A phenylalanine on one of the target's helices sits at the heart of this site, flanked by a loop carrying a tyrosine and by a second helix with both greasy and acidic side chains. The target is a blue light sensor protein from Sphingopyxis, possibly just one domain of it, and the binder is a nanobody. All structures and binding outcomes here are computed, not measured.

Target sequence: MLISTLYVSRSRIEPTRATAAIADLVEVSIANNLRRDITGALLFTGAHFAQILEGREDVITALMKSIGRDERHDQLTVINQAPLKERIFHDWALAYNGPSLFIARHVARVLASPPGVDKQRTARWLTDTMLELMTV

Starting nanobody: QVQLVETGGGLVQPGGSLKLSCAASGSTSGIVAMGWYRQAPGKQRELVATMLRSGRIFSEDSVKGRFTISRDNAKNTVYLQMNSLKPEDTAVYYCNALKRQGIIIDYWGQGTQVTVSS

Modelled complex:
């Protein structure tokens, strides 16, 4: 079954080392995700990661366990996970690496929202914004 | 390459108004968002307002109701109408554009000074 997962997390990467660390992460991820038929996009804002992953449910579940153990981030929060009828992304790529406070503010807003309707609304805003920036 | 040029800054008294303009030129195809940030002396740069290509707007809470972002797509220009200005609004205002060319890339203007003082 094809699924889509969106998560956000807090980066543990030192700012002065971020450029090299992100390049290494992306190089490994491209190869591994291609082999596993995973598509999607990664964003890095300096302070946070946000990632959409599309693929087979069993493959994504295993990948999310590995992502959860990765010491380059913490406070991993799954924002949305749902069945996916057809892929939105053609490959997996780093979609953004930059200082845009606009993107970081959306991530922070989701993390700070109380559970329930408010968190659902802010998570939907983040999802819609990421898709608008990355696919259109 | 995208070039962003801000105009409209200056000195104004509290309660006054200014309208900032930011014109984008060069390779502007693929711009997915444009907006305004500001940086006061000794402070970090902060979001003021941004507009997505779809027209969706995001504004900092402290400027809602006083500042309005708008655009003219024919001119690749965004505007910031700033009303009821306060001394706290004193900062260099920077235009930003997000352009998708494979990866999304930030472009920044050189900034325009806004000073609110009696």

Numbering runs sequentially along each chain, not by an antibody scheme. Substitutions are always in the nanobody.

Trial 1 is F58N in CDR2, where the phenylalanine rests against target F102, H106 and W125. For this variant, binding probably deteriorates sharply, and the starting design remains the current lead. No reliable pose emerges, so the new contacts are unknown. A small polar amide is presumably a poor replacement for a ring among three aromatic neighbours.

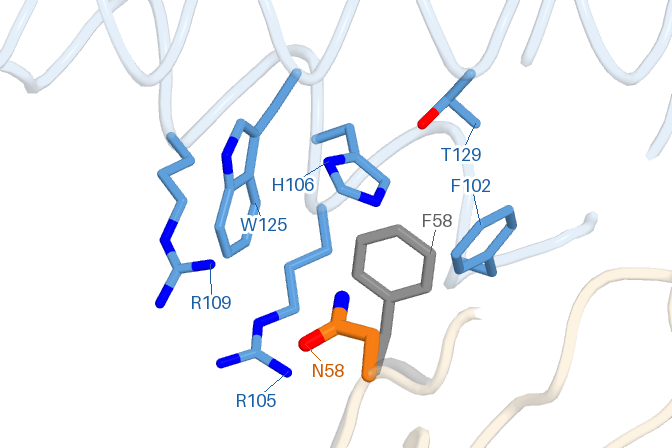
F58N laid onto the earlier pose near target F102, H106 and W125, with the old side chain gray, the new one orange and target residues blue. Each close-up shows one of several predicted models, with close polar atoms joined by dashes; only those that persist from model to model count as bonds in the text.

Trial 2 makes L98M in CDR3, where leucine only grazes target S100 and F102. With L98M, predicted binding improves, and the substitution is kept. Methionine reaches target I103, although nanobody Y37 loses its hydrogen bond to the target F102 backbone. The longer, unbranched chain probably gets to nonpolar surface that leucine cannot.

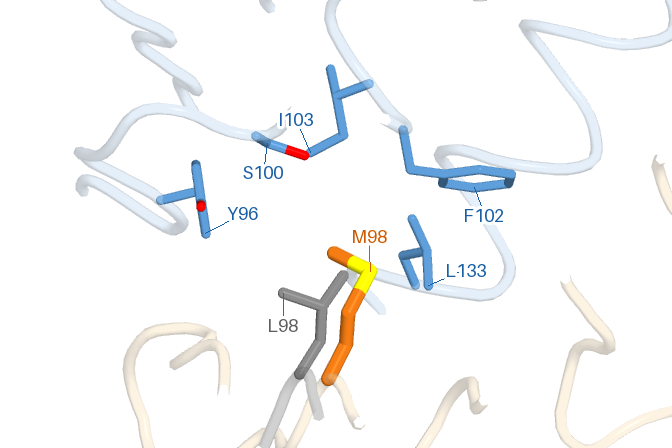
L98M beside target Y96, S100, F102, I103 and L133.

Trial 3, D106L, replaces a CDR3 aspartate that both touches and hydrogen-bonds to target Y96. Placed in the current lead, it shifts predicted binding unfavorably and is dropped. Leucine still meets that tyrosine but cannot make the bond, which likely contributes. Nanobody R45, L47 and F58 also lose contacts with target L101, R105 and R109, respectively.

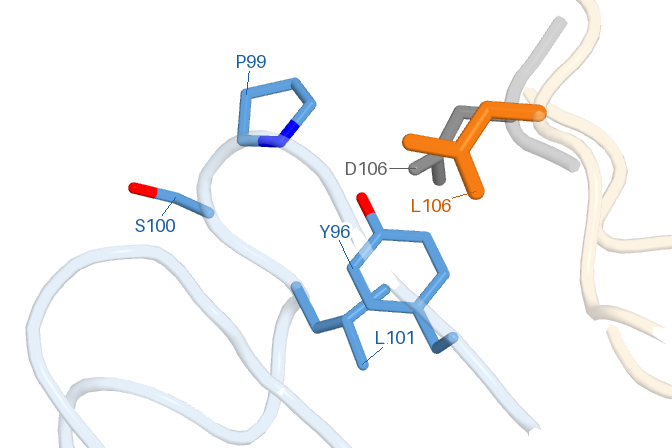
D106L near target Y96, P99, S100 and L101.

Trial 4 is A33V in CDR1, where alanine just brushes target L133. For the A33V variant, binding probably improves, and it becomes the current lead. Valine settles against target F102, while nanobody M98 picks up target Y96. The two extra methyl groups plausibly fill spare room beside the central phenylalanine.

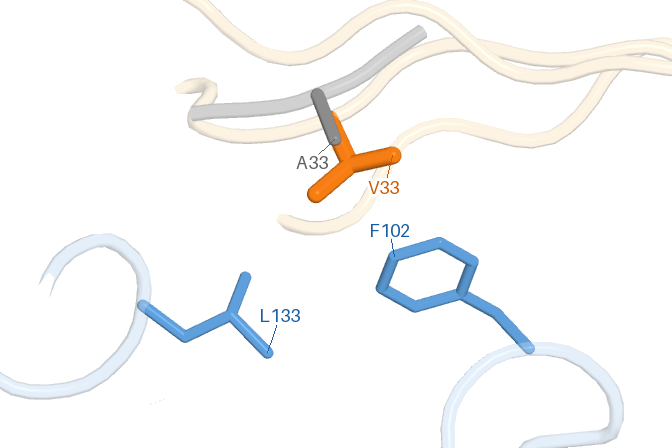
A33V with target F102 and L133.

Trial 5 combines L52Y/R56Y in CDR2. The leucine touches target F102, T129 and E132. The arginine lies along target W125 and D128, hydrogen-bonds to T129 and the W125 backbone, and forms a salt bridge with E132. With this pair, predicted binding weakens greatly, and neither is kept. The variant cannot be placed with confidence. Losing the arginine's polar network or crowding in two rings could each be responsible, and the trial cannot separate them.

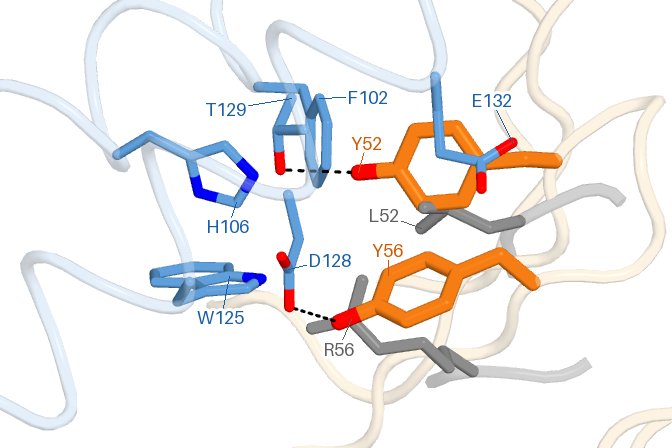
L52Y/R56Y among target F102, W125, D128, T129 and E132.

Trial 6 is S54F/F58M. The serine hydrogen-bonds to target E132 through both side chain and backbone, and the phenylalanine now contacts target R105, H106, R109 and W125. In the current lead, the pair moves predicted binding unfavorably and is set aside. Nanobody F54 keeps the backbone bond and leans on the glutamate, M58 touches target F102, R105, H106 and R109, and nanobody M98 loses target F102. The missing hydroxyl bond and the lost tryptophan contact are both plausible costs.

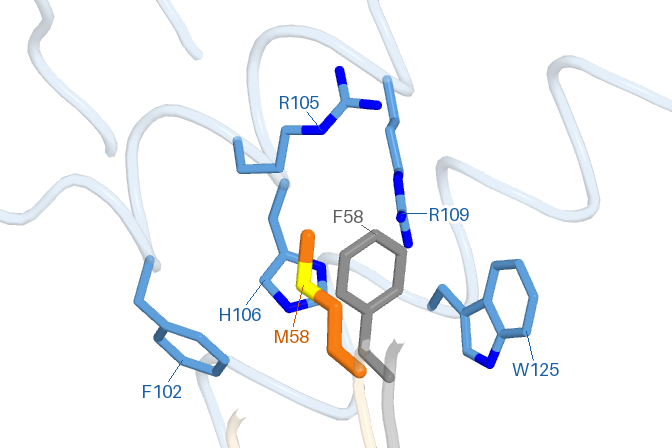
F58M facing target F102, R105, H106, R109 and W125.

Trial 7 makes I104F in CDR3. Isoleucine sits against target Y96 and L133, with a backbone-to-backbone hydrogen bond to target A95. For this variant, binding probably improves, and I104F is carried forward. The ring keeps both packing partners, while the backbone bond moves to target N97. Nanobody Y37 regains its bond to the target F102 backbone amid several other gains and losses. A phenyl ring may fit this patch better and reseat the loop.

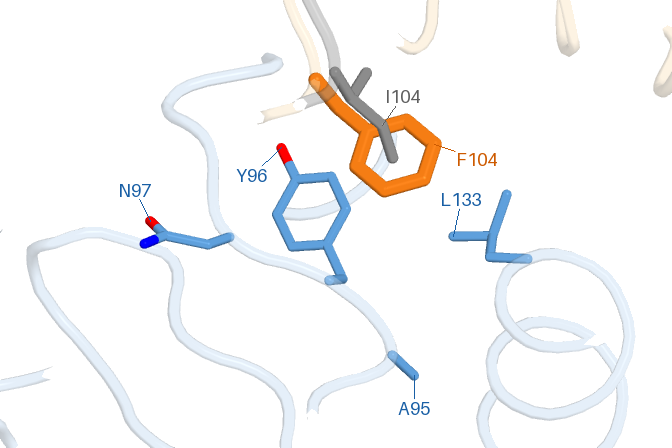
I104F near target A95, Y96, N97 and L133, with the old binder laid onto the new pose.

Trial 8, V33L, enlarges the valine that touches target F102. With V33L, predicted binding holds about steady, so valine stays. Leucine meets the same ring, nanobody F58 gains contact with it, and nanobody M98 trades it for target I103. The extra carbon seems to redistribute packing without adding much.

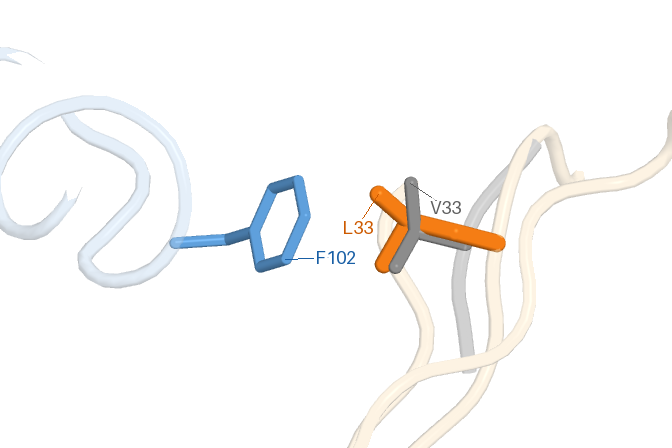
V33L next to target F102.

Trial 9 is G30R/F58N. The CDR1 glycine has no consistent target contact, while the phenylalanine lies against target H106, R109 and W125. Placing both in the current lead shifts predicted binding very unfavorably, and the pair is dropped. The arginine only skims target V136, and nanobody M98 loses target L133. The asparagine hydrogen-bonds to target H106 and R109 and still touches H106 and W125. Trial 1 makes the missing ring the likelier cause.

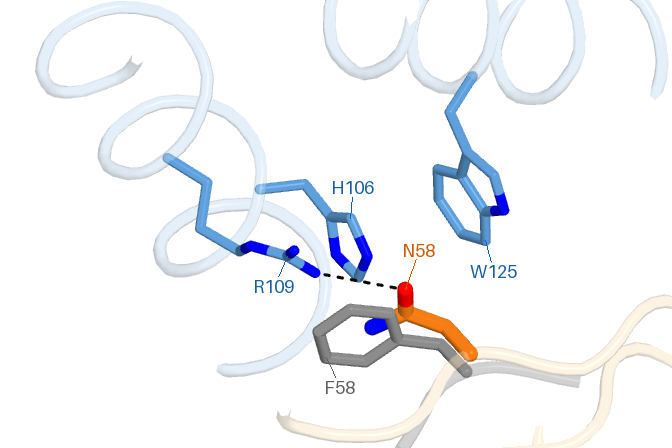
F58N with target H106, R109 and W125.

Trial 10 tests F58N alone, removing the same ring from target H106, R109 and W125. For this variant, binding probably deteriorates sharply again, and the current lead stands. Asparagine hydrogen-bonds to target R109 and touches W125. This substitution is enough for a large predicted loss without G30R, suggesting that a new hydrogen bond cannot repay broad aromatic packing here.

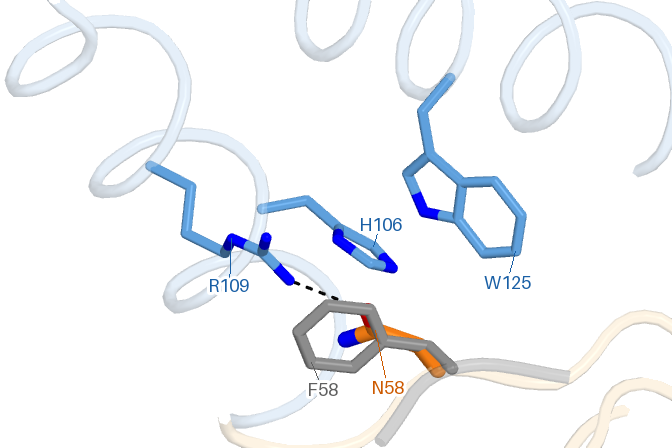
F58N on its own, beside target H106, R109 and W125.

Trial 11, F104Y, adds a hydroxyl to the residue that contacts target Y96 and L133 and pairs backbones with N97. With F104Y, predicted binding weakens, so phenylalanine stays. Tyrosine keeps the packing but loses the backbone bond, and nanobody M98, I103 and D106 each lose a contact. Accommodating the hydroxyl may nudge CDR3 out of position.

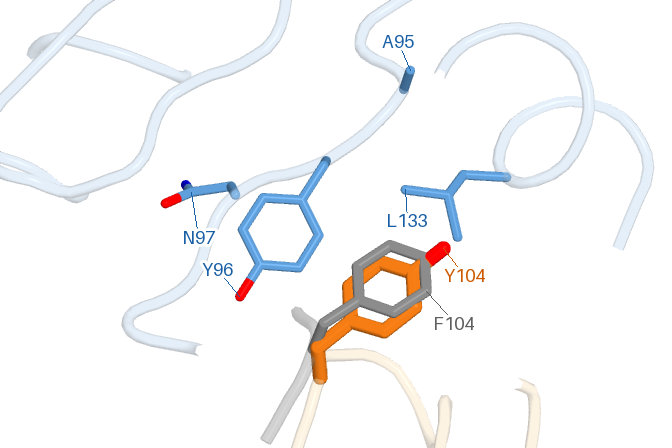
F104Y near target A95, Y96, N97 and L133.

Trial 12 is T50I, at a CDR2 threonine touching target F102. Introduced into the current lead, it shifts predicted binding strongly for the worse and is discarded. Isoleucine still touches that ring, but nanobody L52 loses it, and nanobody V32 and M98 both lose target L133. The larger side chain may act as a wedge that lifts its neighbours away.

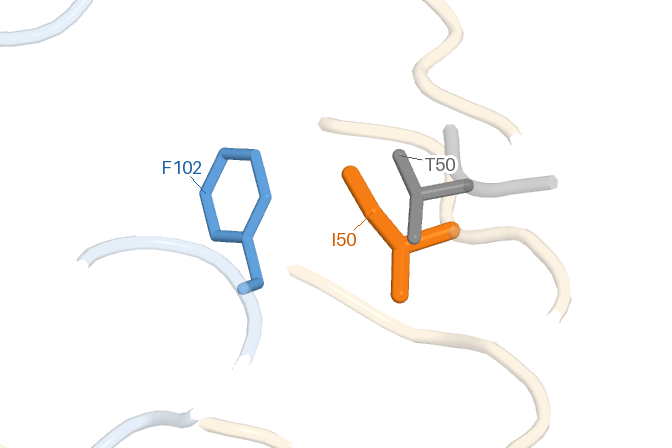
T50I against target F102.

Trial 13 pairs V33A/I103Y. The valine contacts target F102, and the nanobody's I103 contacts target N97. For this variant, binding probably deteriorates greatly, and neither substitution is kept. Alanine makes no lasting contact, and tyrosine hardly reaches the asparagine. Nanobody F104 loses its backbone bond, and M98 loses target F102 and L133, despite some gains elsewhere. Undoing trial 4 likely costs something, but the tyrosine's share is unknown.

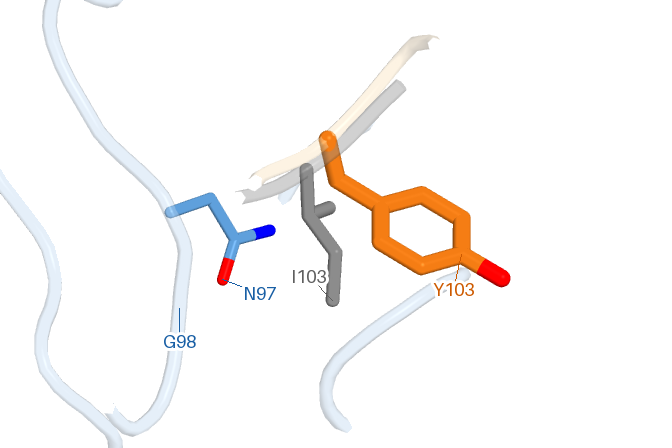
I103Y beside target N97 and G98.

Trial 14 is G30R/V32A in CDR1, where the glycine has no regular partner and the valine touches target L133. With G30R/V32A, predicted binding improves, and both join the current lead. Both new residues contact target V136, and the arginine also hydrogen-bonds to its backbone. The smaller alanine may let the loop approach the end of the target chain, but neither substitution is tested alone.

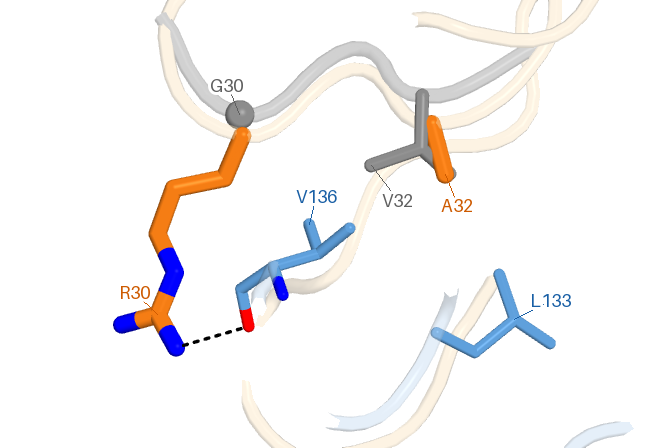
G30R/V32A with target L133 and V136.

Trial 15 makes F104M. The phenylalanine now contacts target Y96, L133 and V136 and keeps its backbone bond to N97. In the current lead, F104M shifts predicted binding unfavorably and is not adopted. Methionine retains only target Y96 and L133, and contacts elsewhere reshuffle. A flexible chain probably braces the loop less well than the phenyl ring.

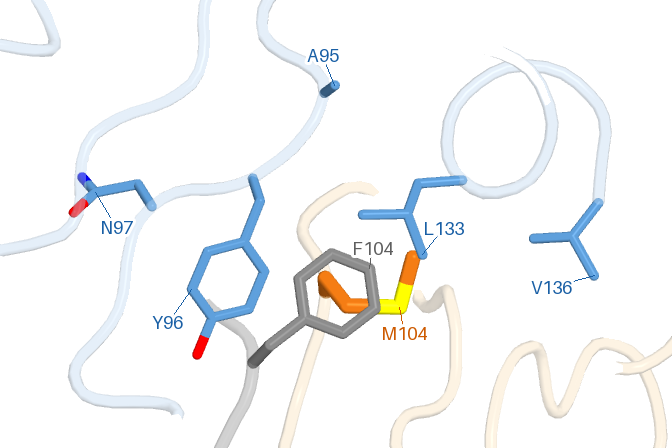
F104M among target Y96, N97, L133 and V136.

Trial 16, F104N, replaces that same ring against target Y96, L133 and V136. For the F104N variant, binding probably deteriorates severely, so the current lead is unchanged. Asparagine keeps the backbone bond to target N97 but loses all three packing partners, and nanobody R30 lets go of target V136. The backbone bond appears insufficient without a hydrophobic side chain.

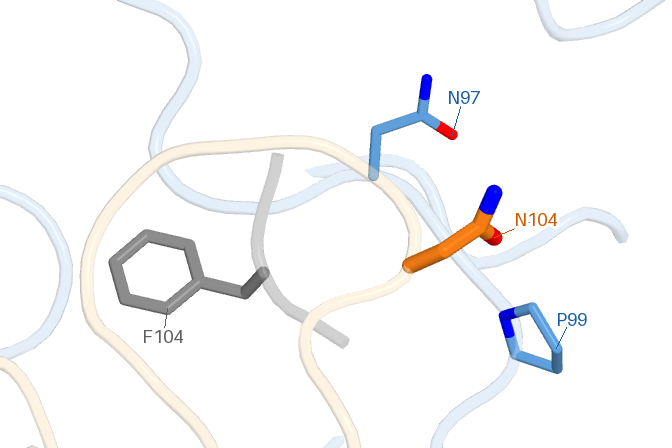
F104N near target N97 and P99, with the old binder laid onto the new pose.

The best design overall is the one from trial 14, carrying G30R/V32A/A33V/L98M/I104F. It is predicted to bind far better than the start, and its interface is modelled with confidence.

Final nanobody: QVQLVETGGGLVQPGGSLKLSCAASGSTSRIAVMGWYRQAPGKQRELVATMLRSGRIFSEDSVKGRFTISRDNAKNTVYLQMNSLKPEDTAVYYCNAMKRQGIFIDYWGQGTQVTVSS

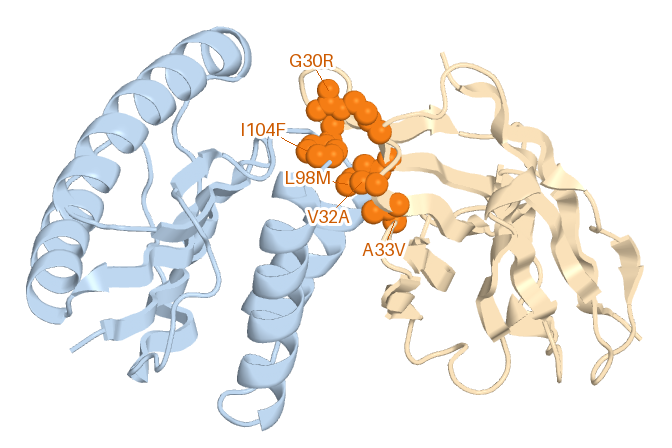
The whole final complex, with the target pale blue, the nanobody pale orange and the side chains that differ from the start as orange spheres.

The predictions favor a binder that surrounds target F102 with closely fitted side chains. On the nanobody, that means threonine at 50, valine or leucine at 33 and methionine at 98, supported by Y37 and L52. They also favor phenylalanine at two anchor positions: 58, against target H106, R109 and W125, and 104, against target Y96, L133 and V136, with its backbone bonded to N97.

Around that core, the favored designs keep nanobody S54 and R56 bonded to target E132, retain aspartate at 106 for hydrogen bonding around target S100 and L101, and pair R30 with A32 to reach target V136. The predictions argue against asparagine at either anchor, tyrosine or methionine at 104, isoleucine at 50 and leucine at 106, as well as the pairs L52Y/R56Y, S54F/F58M and V33A/I103Y. Added hydrophobic bulk appears to help only where there is room for it and where it spares the side chains that make polar bonds.